The target is ribosomal protein L14E/L6E/L27E from Lachnospiraceae, or possibly one domain of it.

Target sequence: MLEIERGMVVKSLAGHDKTQLYVIISVEGEYVYLADGKCRTMDHLKKKKKKHIQLTSYVDEDIRLGGRIENSSIRKLLKSVAAKQELEIQS

Starting nanobody, numbered sequentially rather than by an antibody scheme: QVQLQESGGGLVQAGGSLRLSCAASGTISSFLKVGWYRQAPGKERELVAGIFSNGDTDYADSVKSRFTISRDNAKNTVYLQMNSLKPEDTAVYYCAALDRDNVSYRYWGQGTQVTVSS

In silico complex, binder last:
């Protein structure tokens, strides 16, 4: 079973934000705490159960290893991931 | 209701060190994250360092390797060790706690002034 970890990029599976991309900032028990750098900033994380997210193959190594976490960096990360996923769908 | 109290600020020469403390009236580990923010005159408040309940940390690039955040759950206190201080570190430093349920910073200290002279 793939372990859910800080730094992984995920997609919401349920709720008002279905299909939105986030990066995992913290994992605690059955919950993950998410940011997108826009509405869900480092100051206002989104709390979701693990079962309500879908992992992507993308991981930000700086976040995973405890590096700097800025909202602008999160926005850039997620824009890059969204663009890569769009290209994969077209291929 | 949780109260946060900062201490340890003051005037220090560039290259010096200070240790800030943030004592909480409630159980510090009950928060998702406790962090330090700073605001210099005319600038936006910025994250300096944070420590999550599971021990994960994050730091602003400008303080990485110079500042260290730590937590002592028995004393209900979070510390910020500030080494190799620069005049650019001059600011009011605030302790803040991120609520696990609302996932927002709902508890802020009153702030402690750190002044680094050149």
């Amino acid at each position: 079973m793939l372990e859910i970890e800080r730094g992984m990029v995920v997609k919401s599976l349920a709720g008002h934000d279905k299909t939105q991309l986030y990066v995992i900032i913290s994992v605690e028990g059955e919950y993950v705490y998410l940011a997108d750098g826009k509405c869900r900033t480092m100051d206002h994380l989104k709390k979701k159960k693990k079962k309500h997210i879908q992992l992507t193959s993308y991981v930000d190594e700086d976040i995973r290893l405890g590096g700097r976490i800025e909202n602008s960096s999160i926005r850039k990360l997620l824009k890059s991931v969204a663009a890569k996923q769009e290209l994969e769908i077209q291929s | 209701q949780v109260q946060l109290q900062e201490s340890g600020g003051g005037l220090v020469q560039a290259g010096g060190s200070l240790r800030l403390s943030c004592a909480a009236s409630g159980t510090i580990s009950s928060f998702l994250k406790v962090g330090w923010y700073r605001q210099a005159p005319g600038k936006e408040r910025e994250l300096v360092a944070g420590i999550f309940s599971n021990g994960d940390t994050d730091y602003a690039d400008s303080v990485k390797s110079r500042f260290t955040i730590s937590r002592d759950n028995a004393k209900n206190t979070v510390y910020l060790q500030m080494n190799s201080l620069k005049p650019e570190d001059t600011a009011v430093y605030y302790c803040a706690a991120l609520d696990r349920d609302n996932v927002s910073y709902r508890y802020w200290g009153q702030g402690t002034q750190v002044t680094v002279s050149s």

All structures here are predictions, and each effect on binding is computed from them rather than measured.

## Positions 32 and 56

What happens when the binder's Leu32 is changed to Phe and Asp56 to Ala? The variant underperforms in silico against the reference, the best design so far, and is set aside. In the reference, Leu32 in CDR1 rests against the target's Tyr33, and Asp56 in CDR2 forms a salt bridge with the target's Arg6. The variant cannot be placed reliably, and either the added bulk or the lost charge could be responsible.

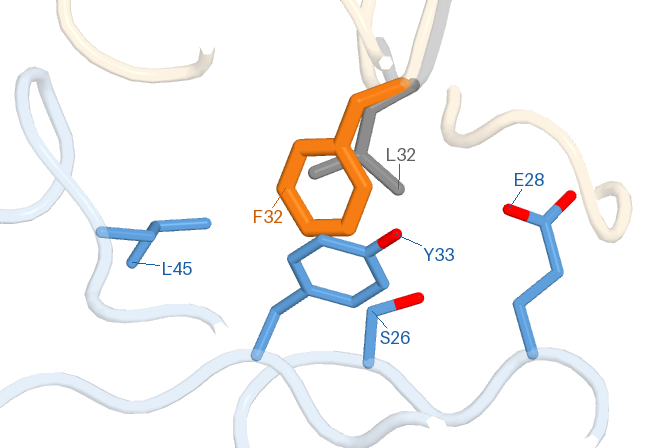
Leu32 to Phe is overlaid on the earlier pose near Ser26, Glu28, Tyr33 and Leu45, with the old side chain gray, the new one orange and target residues blue. In every panel, a dashed line is a polar contact in that particular model; only those that persist from model to model count as bonds in the text.

## Positions 33 and 101

How does the binder fare with Lys33 to Arg and Asp101 to Glu? It ranks higher and becomes the reference. Its residue 33, in CDR1, only grazes the target's Met42 before and after. In CDR3, Asp101 had a salt bridge with the target's Lys47, which Glu101 merely brushes. Both mutations preserve charge, but the contacts do not explain the gain, and neither can be credited alone.

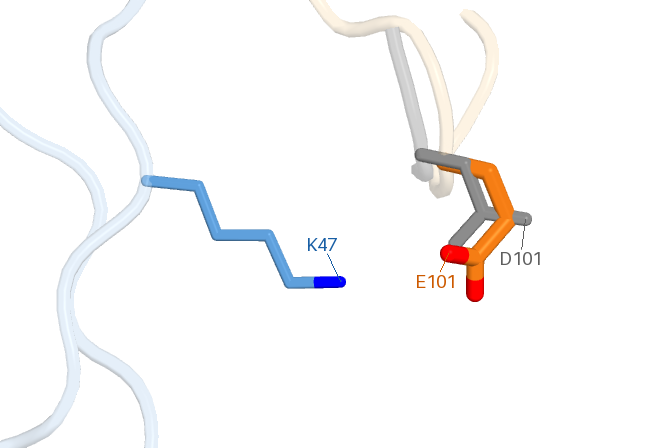
Asp101 to Glu is shown beside the target's Lys47.

## Position 100

What does Arg100 to Ile do in the binder's CDR3? Predicted binding is much weaker, so arginine stays. Arg100 forms a salt bridge with Glu28 on a target strand, and the variant has no dependable pose. Isoleucine is shorter and uncharged, which suggests that the charge pairing helps hold the loop against the target.

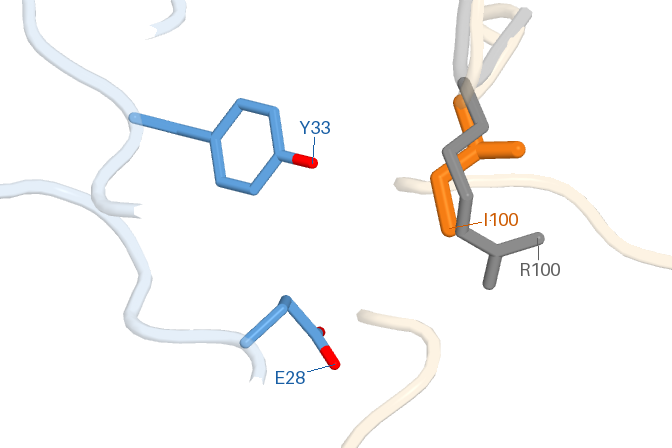
Arg100 to Ile is shown with the target's Glu28 and Tyr33.

## Positions 32 and 33

What follows from Leu32 to Val together with Arg33 to Glu in CDR1? The variant ranks far lower and is dropped. Leu32 lay against the target's Tyr33 and Arg33 skimmed its Met42, but the new complex is too uncertain to interpret. Valine may fall short of the ring, or reversing the charge may be costly on a face that meets acidic target residues.

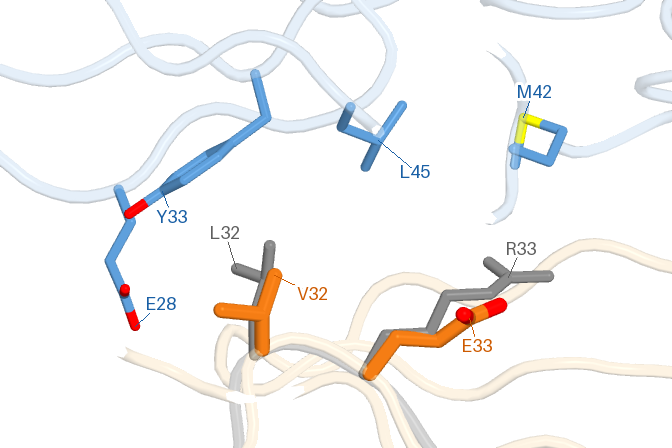
Leu32 to Val and Arg33 to Glu are overlaid on the earlier pose, near the target's Glu28, Tyr33, Met42 and Leu45.

## Position 53

How does Ser53 to Asn in CDR2 affect the binder? It is predicted to bind much more weakly, and serine is retained. Ser53 hydrogen-bonds to the target's Glu28, whereas the variant finds no reliable placement. Asparagine can also donate a hydrogen bond, so its greater size or different geometry is the likely difficulty.

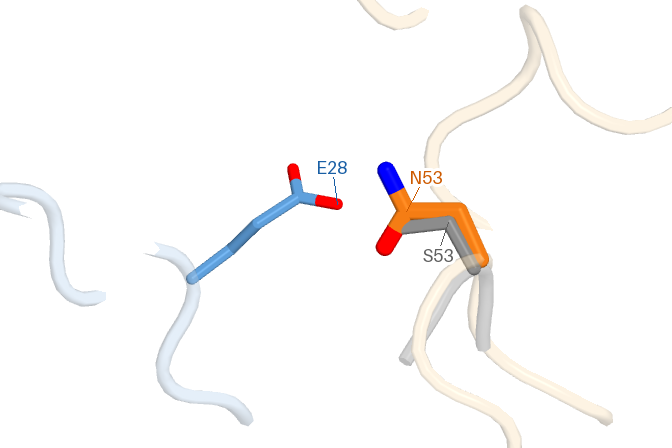
Ser53 to Asn is laid onto the earlier pose beside the target's Glu28.

## Position 59

What comes of Tyr59 to Gln in the binder's CDR2? The variant ranks about level with the reference, which stays unchanged. Tyr59 lightly touches the target loop from Gly66 to Ile69. Gln59 makes a backbone-to-backbone hydrogen bond with Gly66, and the binder's Asp58 now also contacts that glycine. The ring appears dispensable, though the new contacts bring no net predicted gain.

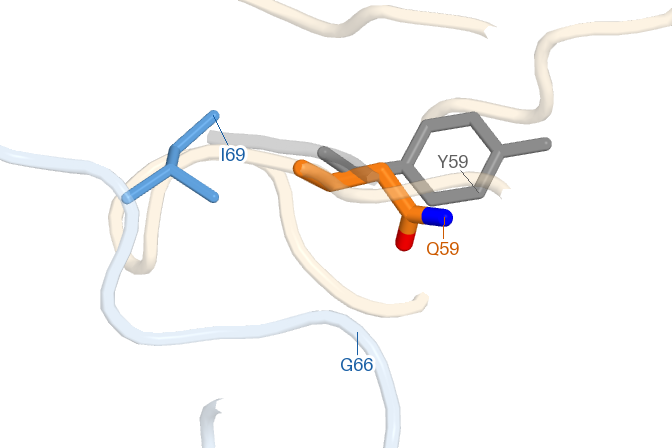
Tyr59 to Gln is shown with the target's Gly66 and Ile69.

## Position 101

What if the binder's Glu101 is changed to Tyr? The variant underperforms badly in silico and is discarded. Glu101 has only marginal contact with the target's Lys47, yet tyrosine leaves the complex without a trustworthy pose. An acidic group near the lysine may help even without a salt bridge, or the ring may be too bulky here.

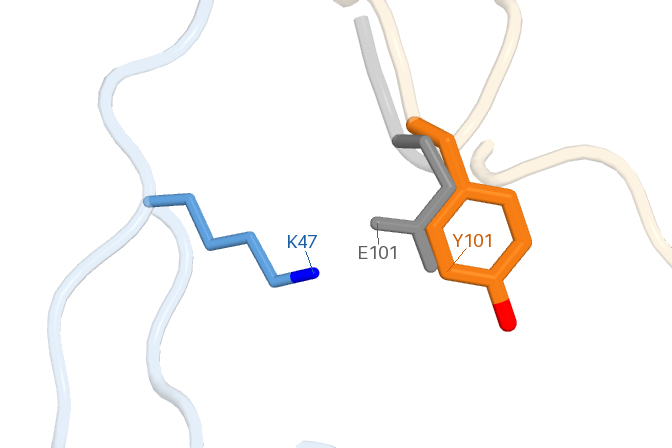
Glu101 to Tyr is overlaid on the earlier pose near the target's Lys47.

## Position 104

How does the binder's CDR3 respond to Ser104 to Pro? Predicted binding is far weaker, and the reference stands. Ser104 sits against the target's His44, and no clear arrangement emerges for the variant. Proline restricts the backbone and lacks an amide hydrogen, so it may disturb the binder's adjacent Val103, which hydrogen-bonds backbone to backbone with the target's Leu45.

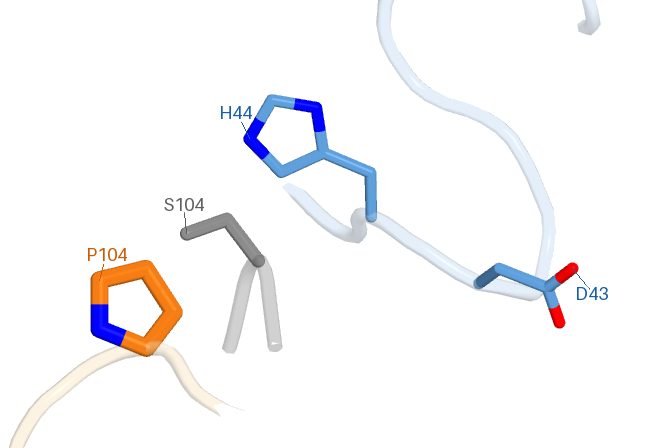
Ser104 to Pro is laid onto the earlier pose by the target's Asp43 and His44.

## Position 53 again

What is the effect of the binder's Ser53 to Lys? This variant ranks far lower and is not kept. Lysine could in principle replace serine's hydrogen bond to the target's Glu28 with a salt bridge, but no convincing pose results. Together with the asparagine variant, this suggests that the site needs a small side chain, and that opposite charge cannot compensate for poor fit.

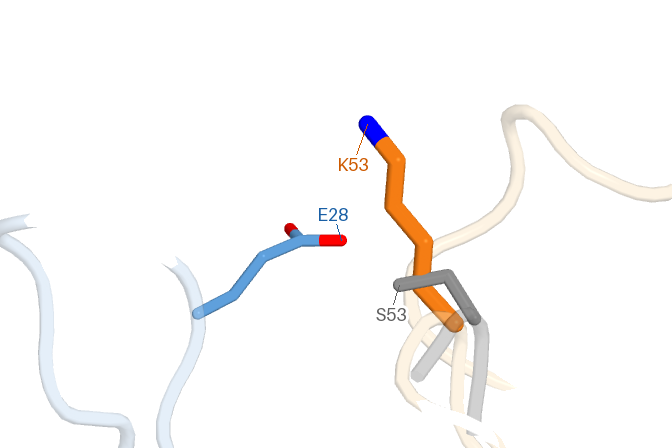
Ser53 to Lys is overlaid on the earlier pose next to the target's Glu28.

## Position 59 again

Where does Tyr59 to Gly leave the binder? It outperforms the reference in silico and takes its place. Tyrosine's glancing contacts give way to a backbone hydrogen bond with the target's Gly66, which the binder's Asp58 now touches too. Glutamine made the same contacts without a gain, so they cannot be the whole explanation. Glycine's flexibility or lack of bulk may let the backbones meet more comfortably.

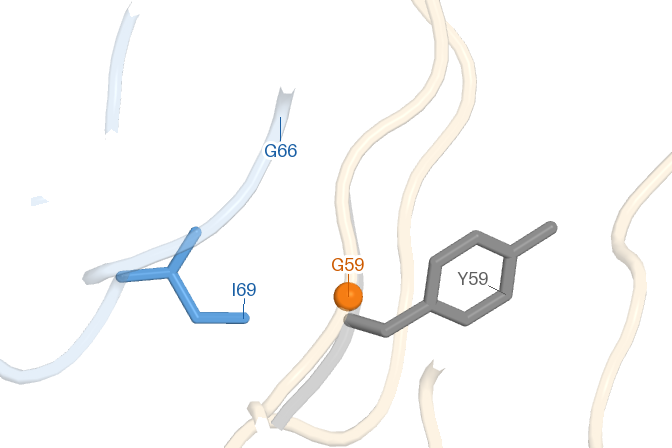
Tyr59 to Gly is shown with the target's Gly66 and Ile69.

## Positions 54 and 106

What do Asn54 to Gly and Arg106 to Ile do together? The binder is predicted to bind far more weakly, so both are rejected. In the reference, Asn54 in CDR2 hydrogen-bonds to the backbone of the target's Val27, and Arg106 in CDR3 forms a salt bridge with its Asp43. The variant removes both polar side chains and cannot be positioned reliably, leaving it unclear which loss matters more.

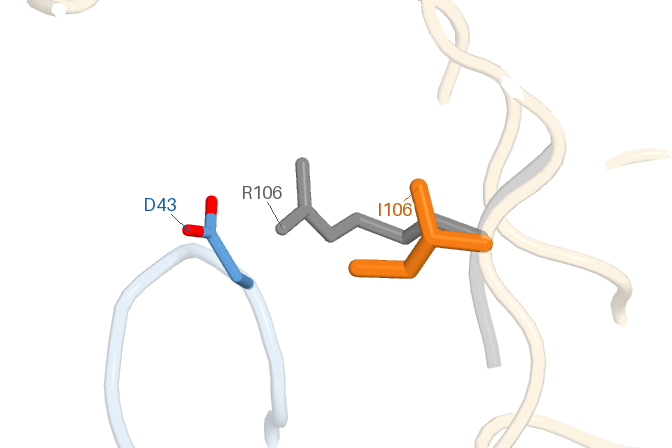
Arg106 to Ile is laid onto the earlier pose beside the target's Asp43.

## Position 32

How does the binder do with Leu32 to Lys alone? It ranks far lower, and leucine remains. Leu32 provides a nonpolar surface for the target's Tyr33, while the variant's pose is unresolved. Burying a charged group against that ring is probably costly, which points to a preference for a hydrophobic residue.

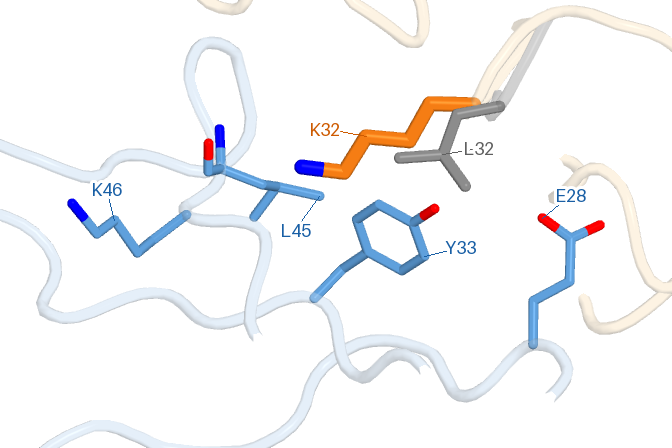
Leu32 to Lys is overlaid on the earlier pose among the target's Glu28, Tyr33, Leu45 and Lys46.

## Positions 32 and 56 again

What results from pairing Leu32 to Met with Asp56 to Tyr in the binder? The variant underperforms in silico and is left behind. Met32 keeps the contact with the target's Tyr33 and also reaches Leu45. Tyr56 still lies against the target's Arg6 and adds Ser26, to which the binder's Asn54 gains a hydrogen bond. These extra contacts do not account for the decline. Losing the negative charge near Arg6 might, but neither mutation is isolated.

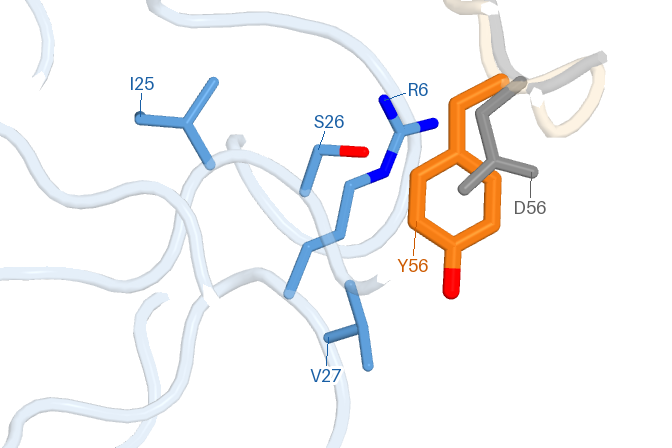
Asp56 to Tyr is shown with the target's Arg6, Ile25, Ser26 and Val27.

## Position 98

What does Leu98 to Met change for the binder? Predicted binding is stronger, and this variant becomes the reference. Both side chains extend from CDR3 to lie against the target's Asp43 and Leu45, so no new partner explains the gain. Methionine is unbranched and more flexible, and may simply fit that loop more closely.

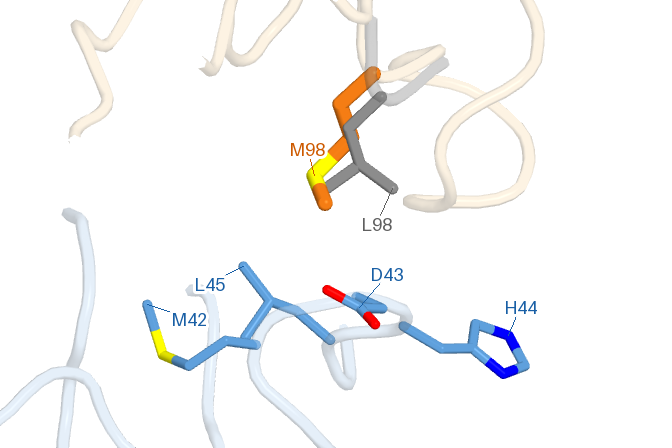
Leu98 to Met is shown with the target's Met42, Asp43, His44 and Leu45.

## Position 58

How does Asp58 to Pro play out in the binder's CDR2? The variant ranks much lower and goes no further. Asp58 nestles against the target's Gly66 and Ile69, and proline yields no credible pose. Its rigid ring may distort the stretch of backbone that lets the binder's Gly59 hydrogen-bond to Gly66.

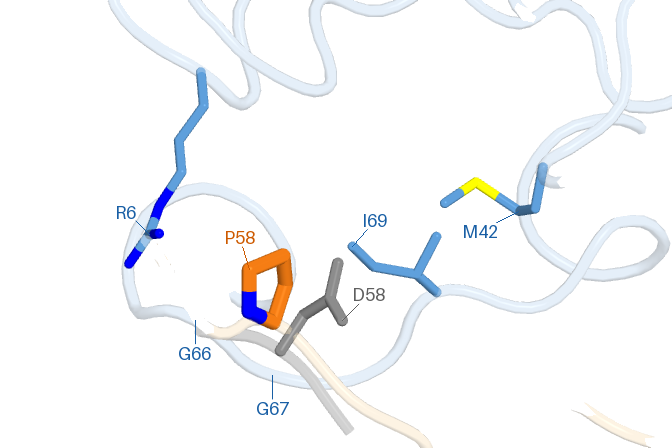
Asp58 to Pro is overlaid on the earlier pose near the target's Arg6, Met42, Gly66, Gly67 and Ile69.

## Position 54

What happens with the binder's Asn54 changed to Tyr? It is predicted to bind more weakly, so asparagine stays. The hydrogen bond to the backbone of the target's Val27 is exchanged for one to Ser26 and a contact with Glu28. The binder's Asp56 also loses touch with the target's Arg6. The larger ring seems to shift CDR2 at a cost that its new contacts do not repay.

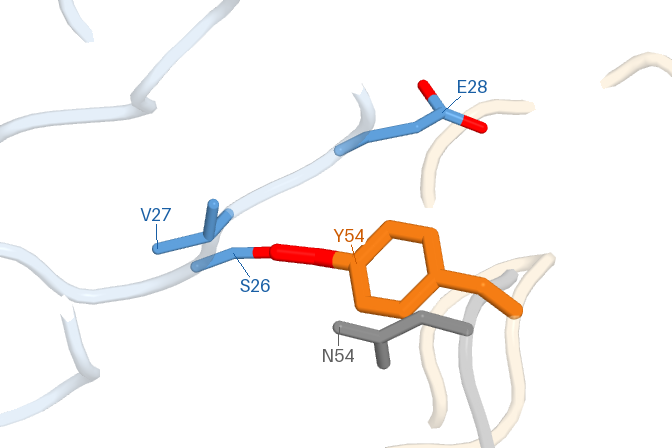
Asn54 to Tyr is shown with the target's Ser26, Val27 and Glu28.

## Position 102

What difference does Asn102 to Asp make in the binder's CDR3? Predicted binding is essentially unchanged, and the reference is retained. Asn102 only skims the target's His44, whereas Asp102 hydrogen-bonds to it through the backbone. The binder's framework residue Asp61 also gains a salt bridge with the target's Arg68. Despite these additions, the position seems indifferent to the choice between amide and acid.

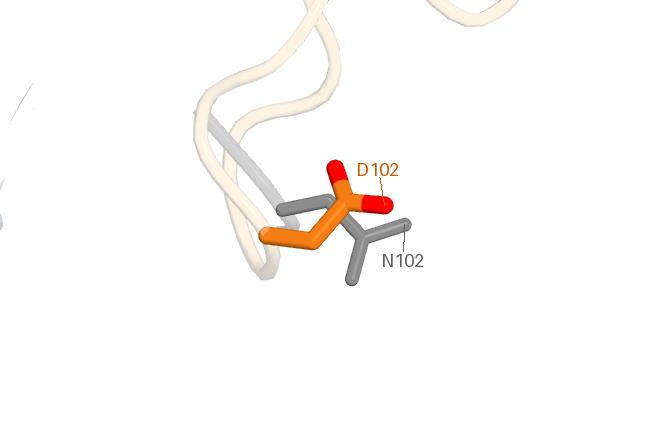
Asn102 to Asp is shown with no target residue near enough to be drawn.

## What the predictions favor

The best design carries Lys33 to Arg, Tyr59 to Gly, Leu98 to Met and Asp101 to Glu. It ranks far higher than the starting nanobody, though its predicted interface is only moderately confident.

Final sequence: QVQLQESGGGLVQAGGSLRLSCAASGTISSFLRVGWYRQAPGKERELVAGIFSNGDTDGADSVKSRFTISRDNAKNTVYLQMNSLKPEDTAVYYCAAMDRENVSYRYWGQGTQVTVSS

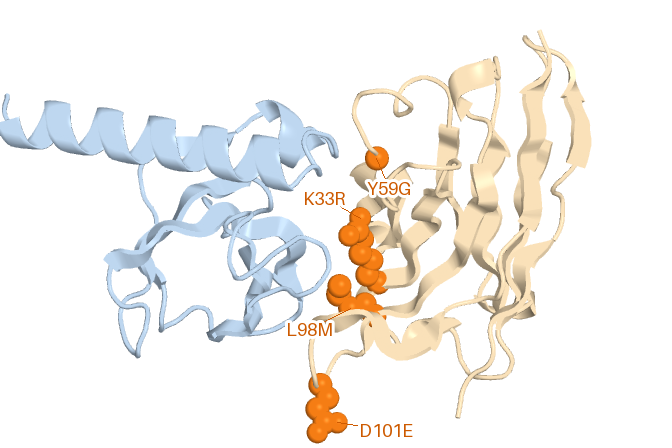
The whole final complex has the target in pale blue and the binder in pale orange, with side chains that differ from the start as orange spheres.

Around the target's Tyr33 and Leu45, the predictions favor nonpolar binder side chains: Leu32, Val103 and a flexible Met98, with Phe52 also reaching Ile25 and Ser26. The binder's Tyr37 and Tyr105 flank the target's Asp43. Along the target strand bearing Val27 and Glu28, they favor precisely sized polar partners: a small Ser53, a hydrogen-bonding Asn54 and a positively charged Arg100.

The target loop from Leu65 to Ile69 is met by the binder's Asp58 and Gly59, supported by framework residues Leu47, Ala60, Asp61 and Lys64, and glycine is the best residue tried at 59. Acidic binder residues at 56 and 101, near the target's Arg6 and Lys47, appear worth keeping, although the evidence for 56 comes only from paired mutations.

The predictions argue against lysine at the binder's position 32, larger side chains at 53, tyrosine at 54 or 101, and removing the charge at 100. They also disfavor proline at 58 or 104, each next to a residue whose backbone bonds to the target's. Extra contacts alone do not ensure stronger predicted binding to this target, and close fit with intact polar pairings appears to count for more.